Mutating a nanobody against bacterial phosphoribosylpyrophosphate synthetase

The target is bacterial phosphoribosylpyrophosphate synthetase, with this sequence: MSKYNYDTLSEALEDLKERGYTADFGLRPYCLECLRLQLELGAGEFEVDEVHQFKDARRPAQVSSAVYAISSNKGIKGVLVDTRGVCADSVIPEMALKLGKSHLH

The starting nanobody, numbered sequentially along its chain, is: QVQLQESGGGLVEAGGSLRLSCLGSGLPFGLLTMGWFRQAPGKEREFVASIRLLGDSTNYADSVKGRFTISRDNAKNTVYLQMSSLKPEDTAVYYCAGEDFSQPPVWGQGTQVTVSS

Co-folded model of the target and the binder:
Amino acid sequence: MSKYNYDTLSEALEDLKERGYTADFGLRPYCLECLRLQLELGAGEFEVDEVHQFKDARRPAQVSSAVYAISSNKGIKGVLVDTRGVCADSVIPEMALKLGKSHLH
Amino acid sequence: QVQLQESGGGLVEAGGSLRLSCLGSGLPFGLLTMGWFRQAPGKEREFVASIRLLGDSTNYADSVKGRFTISRDNAKNTVYLQMSSLKPEDTAVYYCAGEDFSQPPVWGQGTQVTVSS
């Protein structure tokens, strides 16, 4: 039986989309935001279902990329794509805890 | 700082076509998606189309599927919206937007598209 293992970020995004994670979220200090759906999710309004991390081996010491699979209490599922590595200081503590507890950093 | 500049709007007859362009300028930074929204008089701004910059994944509003195509040209830092089979209900100000991982979204100033019957 396969696990959710992906070789690339693109592979993860494609499979997550097929599994219903169709929204694209951005990270804001107080929430996740999906511009397409005009939706904001505070820290108490979503869960991190999966975290997938990727490194670019061709660029040593590069910031890892991560994909968070997000489910919400509103029935919306989506992804948060972290291409730069984010410091916990860029969000309020509740958001950092929600995302940091799901990281494999 | 990233800035977005739209062009290509104008007046067109129903059934016609337009191509909108959105040029990104400024220092590169982690935009994840770019896309188009529109706002008609008396209505809320609504989603039109988007393209994920890590890959070729696109999304379209149901009202424009099959008529509009979003594409990009990485060499020119430009995203396009090809609009075909235009209808009067497509009349709106069209805004380009870019979503960063952790910074506020970047918006252009908008370009007017008017479709006459």

All structures and binding effects described here are computed predictions, and none has been measured.

With T58Q and D100Y in place, predicted binding falls sharply, and the starting design remains the baseline. The binder's Thr58, in CDR2, only grazes target Lys17, while its Asp100, in CDR3, forms a salt bridge with target Arg84. Tyrosine lacks the charge for that pairing, but the variant has no reliable pose and neither mutation can be singled out.

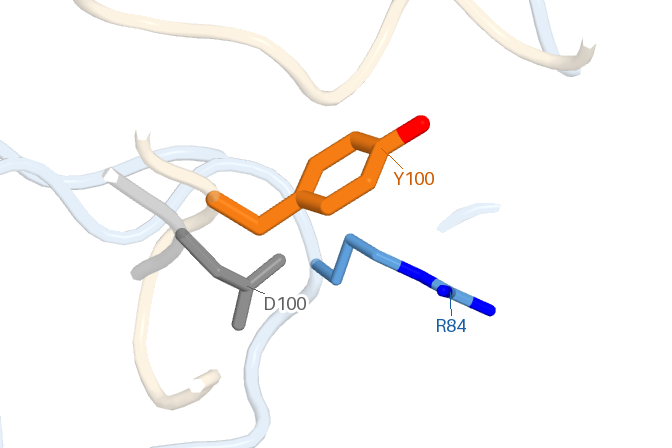
D100Y beside target Arg84, with the old side chain gray, the new one orange and target residues blue. Only one of the repeated predictions is pictured each time, with dashes for its possible hydrogen bonds; the description keeps to bonds found in a majority of the models.

The binder next receives R52V, and the predicted outcome is a steep decline. Its Arg52, in CDR2, makes a salt bridge with target Asp24. Valine is short and uncharged, so losing that bridge is a likely cause, although the variant cannot be placed on the target with confidence.

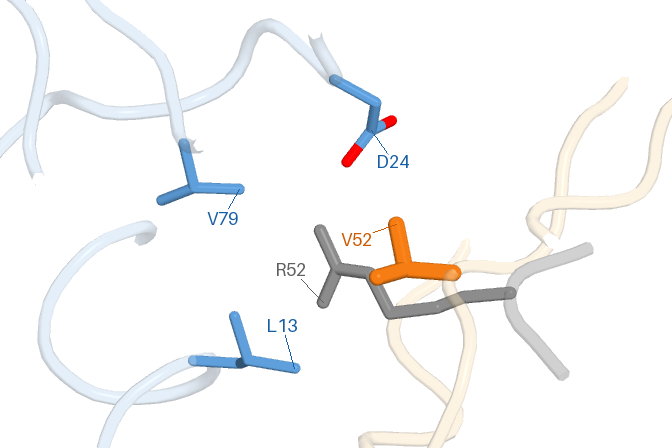
R52V with target Leu13, Asp24 and Val79.

It seems that G30L, when placed in the baseline, is unfavorable to predicted binding. The binder's Gly30, in CDR1, just brushes target Arg84, and the leucine variant yields no trustworthy pose. Glycine may provide a backbone shape or a close approach that a larger residue hinders.

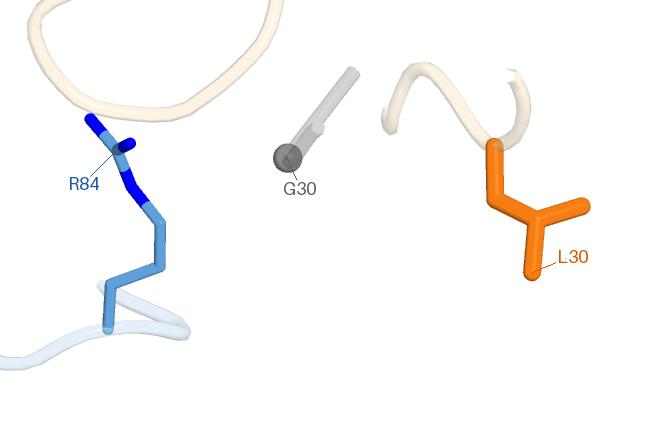
G30L, laid onto the earlier design's pose, near target Arg84.

With P104V, predicted binding drops a long way. The binder's Pro104, in CDR3, has only marginal contact with target Arg28, and the variant's pose is uncertain. So little contact cannot explain the loss; perhaps valine, which branches close to the backbone, distorts the loop.

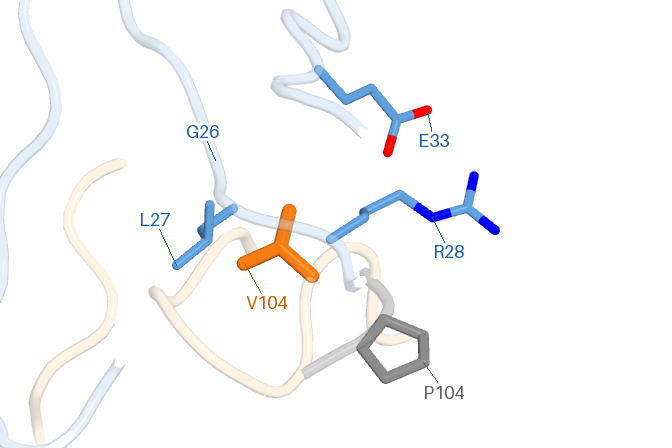
P104V with target Gly26, Leu27, Arg28 and Glu33.

The mutation F29D brings a predicted improvement and becomes part of the baseline. The binder's Phe29, in CDR1, has no consistent partner, whereas Asp29 packs against target Arg84. An acidic side chain plausibly suits this positive neighbor, though it forms no salt bridge here and the binder's Asp100 loses its own bridge to that arginine.

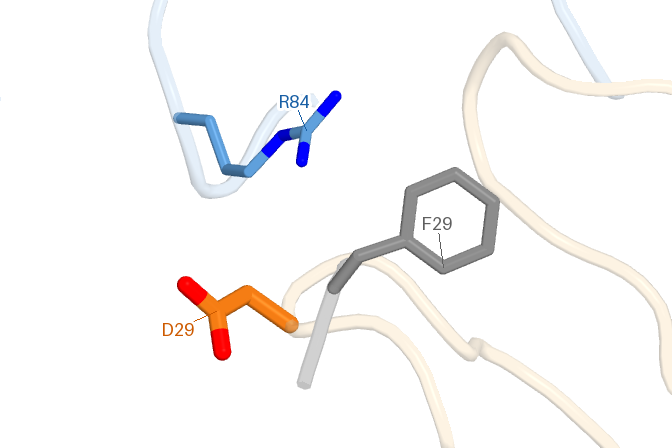
F29D beside target Arg84.

R52Y appears strongly unfavorable to modelled binding. In the baseline, the binder's Arg52 lies against target Leu13 as well as pairing with Asp24; with tyrosine, no dependable pose emerges. A large aromatic residue fares as poorly as small valine, which suggests that positive charge matters more than bulk.

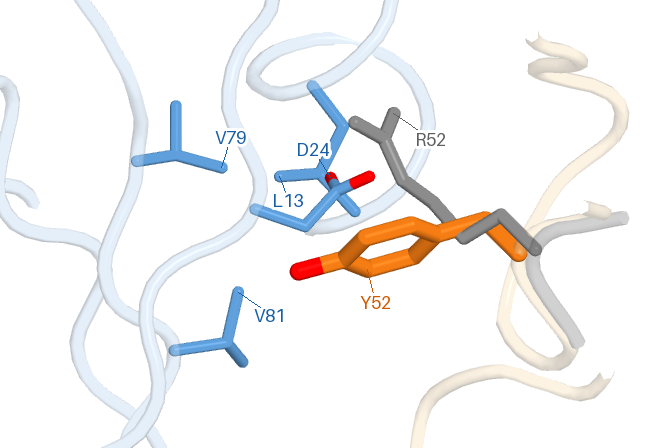
R52Y with target Leu13, Asp24, Val79 and Val81.

With G55T in place, predicted binding rises, and the mutation is carried forward. The binder's Gly55, in CDR2, scarcely reaches target Ser10, but Thr55 packs on both Ser10 and Leu13 of the target helix. Its methyl and hydroxyl groups probably suit this partly polar surface, filling space that glycine leaves empty. The salt bridge from binder Asp100 to target Arg84 also returns.

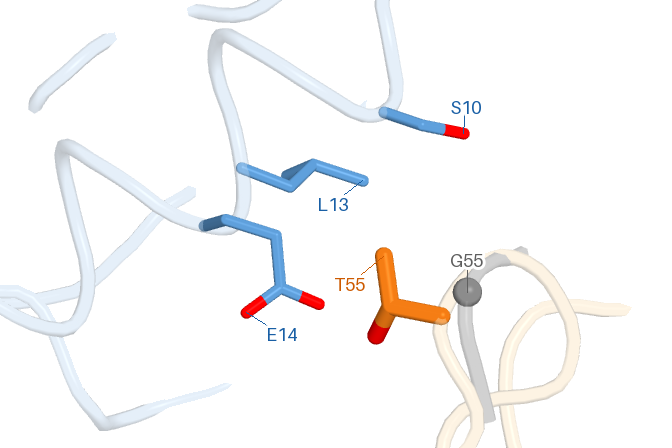
G55T with target Ser10, Leu13 and Glu14.

Two mutations, T33Y and N59L, are made together, and the predicted result is a large decline. Binder position 33, in CDR1, still packs on target Asp24, and position 59, in CDR2, on target Arg36. The binder's Glu99 gains a salt bridge to target Arg28 but leaves Leu35, and its Phe101 leaves target Val86. Less polar side chains may sit poorly against the charged partners, but their separate effects are unknown.

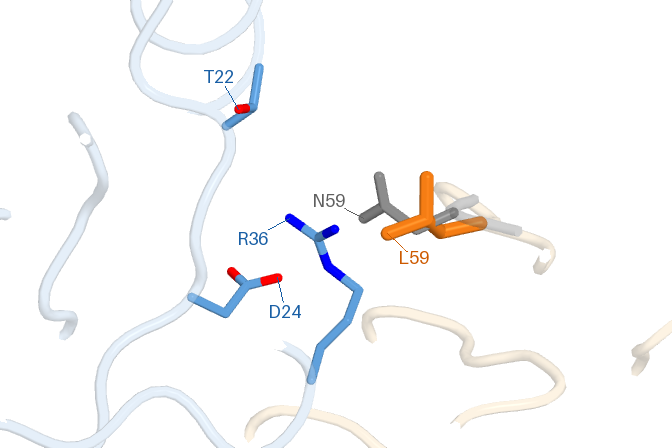
N59L with target Thr22, Asp24 and Arg36.

Placed in the baseline, L32Y looks unfavorable to predicted binding. The binder's Leu32, in CDR1, packs on target Val81. Tyr32 instead rests on target Asp24 and hydrogen-bonds to the backbone of Phe25 and Gly26. In this pose, the new polar contacts may not repay the lost hydrophobic one, since backbone groups must give up water to make them.

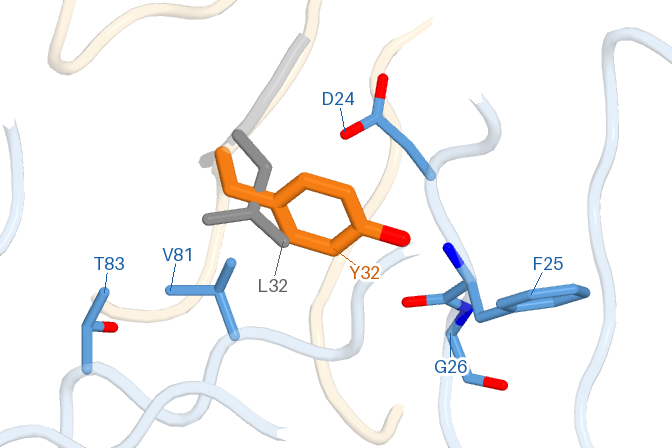
L32Y with target Asp24, Phe25, Gly26, Val81 and Thr83.

With L54I, predicted binding stays about level, and the baseline is kept. At this CDR2 position, leucine and isoleucine both pack on target Leu9 and Leu13. This hydrophobic face of the helix apparently accepts either shape.

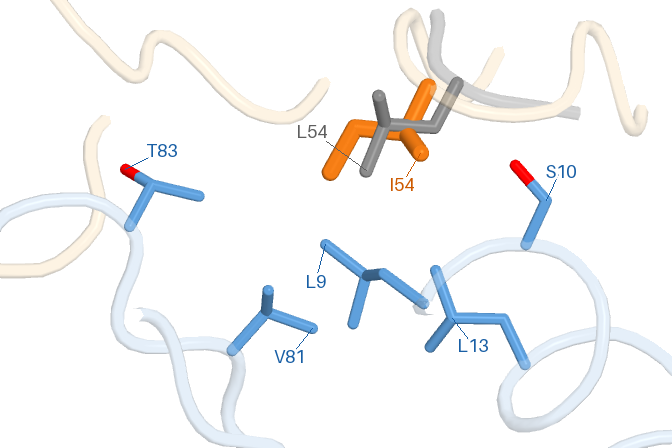
L54I with target Leu9, Ser10, Leu13, Val81 and Thr83.

The binder now takes L32I and S102P, and the computed outcome is a decline. Ile32 keeps target Val81 and adds Thr83. In CDR3, Pro102 cannot make the hydrogen bond that Ser102 makes to target Arg84, and merely skims the surface. The binder's Phe101 also loses its backbone hydrogen bond to target Leu27, among other shifts. Proline is a reasonable suspect, but it is not tested alone.

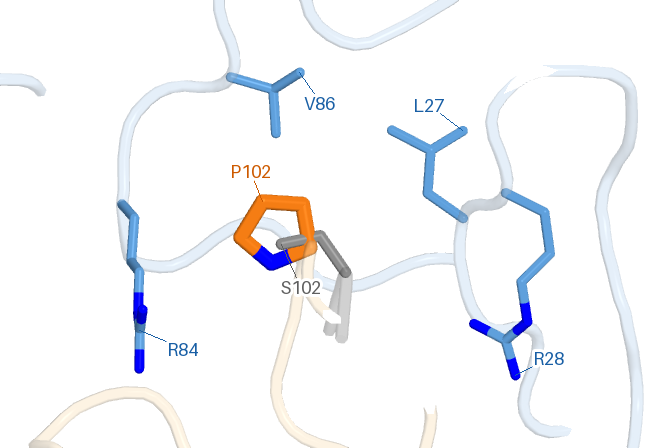
S102P with target Leu27, Arg28, Arg84 and Val86.

Together, R52P and P105S seem highly unfavorable to predicted binding, and no convincing pose is found. They replace the binder arginine that engages target Leu13 and Asp24, and the CDR3 proline that packs on target Leu35. Given the earlier variants, losing Arg52 could be enough, so this says little about serine.

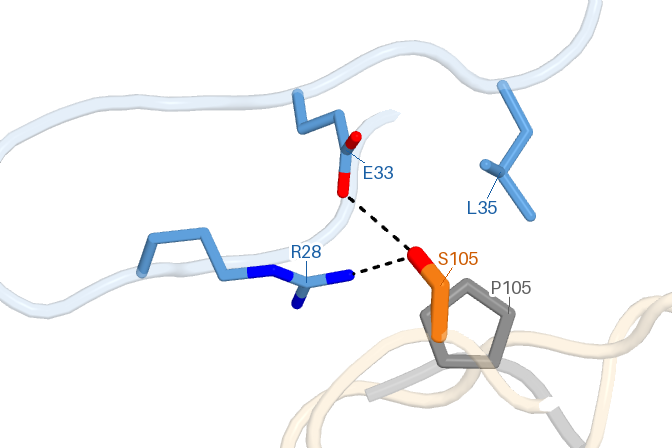
P105S with target Arg28, Glu33 and Leu35.

With Q103E in place, predicted binding holds steady, so the baseline stands. The binder's Gln103, in CDR3, lightly touches target Arg28 and Arg84, while Glu103 hydrogen-bonds to Arg28 through its backbone. The added charge forms no salt bridge, which may be why it earns nothing.

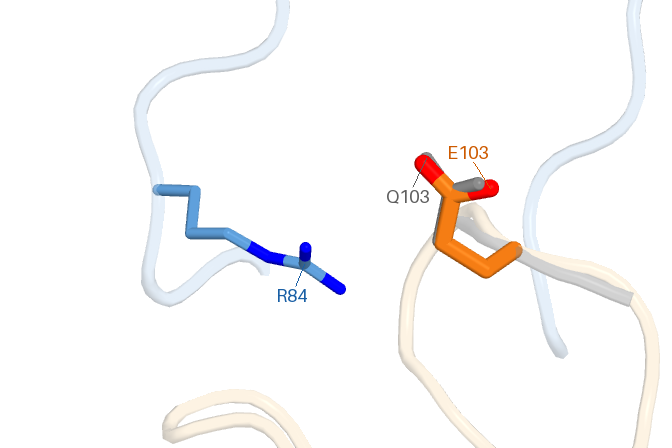
Q103E near target Arg84.

Making N59Y leaves predicted binding essentially unchanged, and it is not adopted. Like Asn59, the binder's Tyr59 packs on target Arg36, and it also reaches Lys17 and hydrogen-bonds to the backbone of Thr22. However, binder Ser57 loses its hydrogen bond to target Lys17, so gains and losses may cancel.

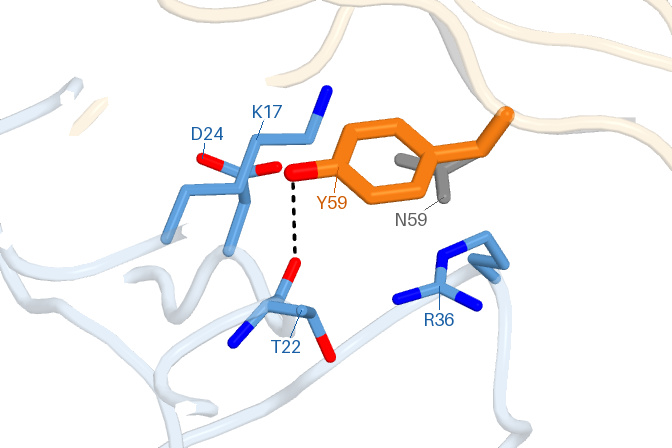
N59Y with target Lys17, Thr22, Asp24 and Arg36.

T58V seems inconsequential for modelled binding and is set aside. Threonine and valine are similar in shape, and at this binder position each only grazes target Lys17. The hydroxyl group appears dispensable.

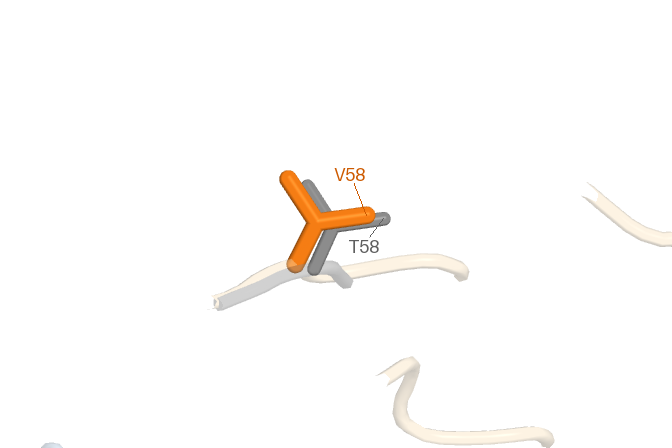
T58V, with no target residue close enough to be drawn.

With P105V, predicted binding falls steeply. The binder's Val105 packs on target Leu35 just as proline does, but its neighbors shift. Binder Glu99 trades target Leu35 for a salt bridge with Arg28, binder Phe101 trades target Val86 for Cys87, and binder Ser102 loses its hydrogen bond to target Arg84. The proline ring probably helps hold CDR3 in shape.

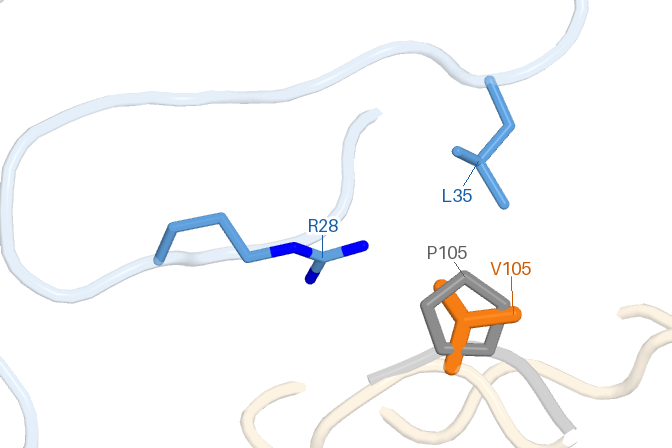
P105V with target Arg28 and Leu35.

L32Y is now combined with P104G, and the predicted outcome is an improvement, so both enter the baseline. This time the binder's Tyr32 keeps target Val81 while packing on Asp24 and hydrogen-bonding to the backbone of Phe25 and Val79. Binder Gly104 hardly meets target Leu27 and Arg28. Elsewhere, binder Gly30 gains a backbone hydrogen bond to target Thr83, and binder Arg52 bonds to the backbone of target Tyr21 and Thr22. CDR3 gives up packing on target Leu35 and a backbone bond to Leu27.

Because L32Y alone lowers predicted binding on the same baseline, P104G makes the difference in this pairing. Glycine may relax CDR3 enough for the tyrosine to seat well, although its effect without Tyr32 is unknown.

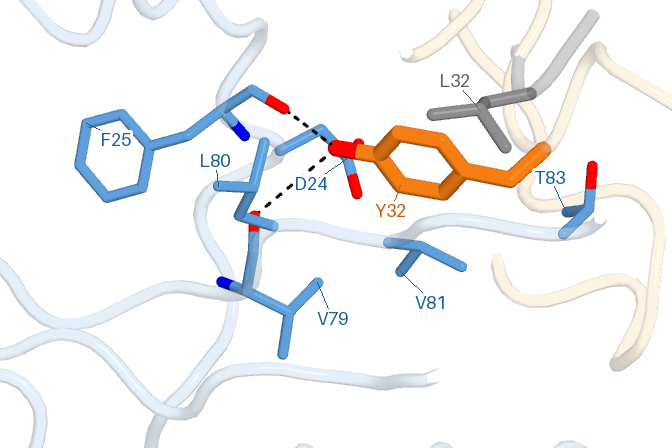
L32Y with target Asp24, Phe25, Val79, Leu80, Val81 and Thr83.

The pair L54I and D100S appears unfavorable to predicted binding. The binder's Ile54 keeps target Leu9 and Leu13 but packs on Ser10 in place of Leu54's backbone hydrogen bond. Ser100 cannot form Asp100's salt bridge with target Arg84, and binder Tyr32, Arg52 and Ser57 lose contacts too. The earlier neutrality of L54I points toward D100S, though the baseline has since changed.

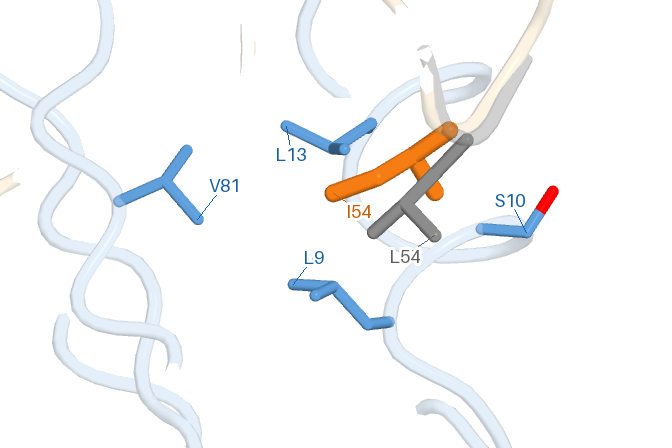
L54I with target Leu9, Ser10, Leu13 and Val81.

With G30S and L54I in place, predicted binding falls. The binder's Ser30 retains glycine's backbone hydrogen bond to target Thr83 and adds packing on Arg84, while Ile54 again loses the hydrogen bond to target Ser10. The salt bridge with target Arg84 passes from binder Asp100 to Asp29, and binder Arg45 and Phe101 regain backbone bonds. These contacts do not clearly explain the decline, and either mutation could contribute.

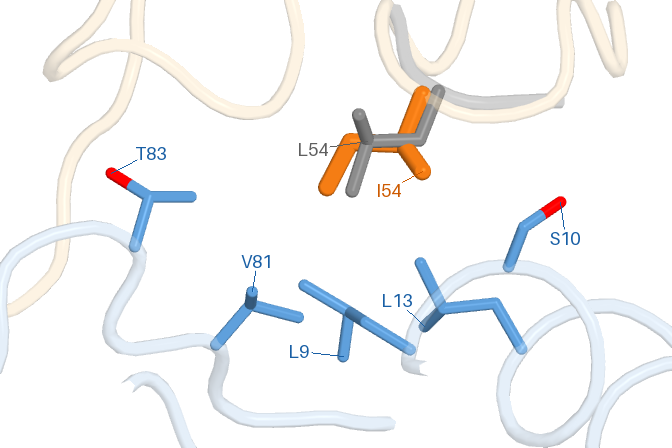
L54I with target Leu9, Ser10, Leu13, Val81 and Thr83.

The best design therefore carries F29D, L32Y, G55T and P104G. It has a confidently modelled interface and is predicted to bind far better than the starting nanobody. Its sequence is: QVQLQESGGGLVEAGGSLRLSCLGSGLPDGLYTMGWFRQAPGKEREFVASIRLLTDSTNYADSVKGRFTISRDNAKNTVYLQMSSLKPEDTAVYYCAGEDFSQGPVWGQGTQVTVSS

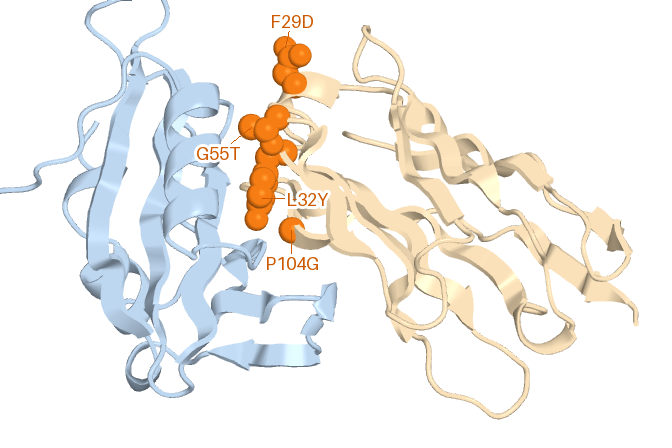
The final complex, with the target pale blue, the binder pale orange and the side chains that differ from the start as orange spheres.

The predictions favor a binder that answers this target's charges with opposite ones. The clearest case is binder Arg52 against target Asp24, where every variant lacking the arginine fares far worse. Target Arg84 suits acidic and polar neighbors, namely binder Asp29, Asp100 and Ser102, while binder Glu99 pairs with target Arg28.

Hydrophobic packing complements these charges. Binder Leu54 and Thr55 cover the target helix around Leu9, Ser10 and Leu13. Binder Phe101 lies against target Leu27, Leu80, Val81 and Val86, and framework residues Phe37, Phe47 and Trp107 cover target Leu35 and Arg36, though none of these aromatic positions is varied. Binder Tyr32 combines packing on target Val81 with bonds to the target backbone, but is favored only alongside Gly104.

The predictions also favor keeping binder Gly30 and Pro105, which probably shape their loops. They argue against leucine at binder position 30, valine at 104 or 105, and removing the charges at 52 or 100. Positions 58, 59 and 103 tolerate some substitutions, but extra contacts alone bring no predicted gain.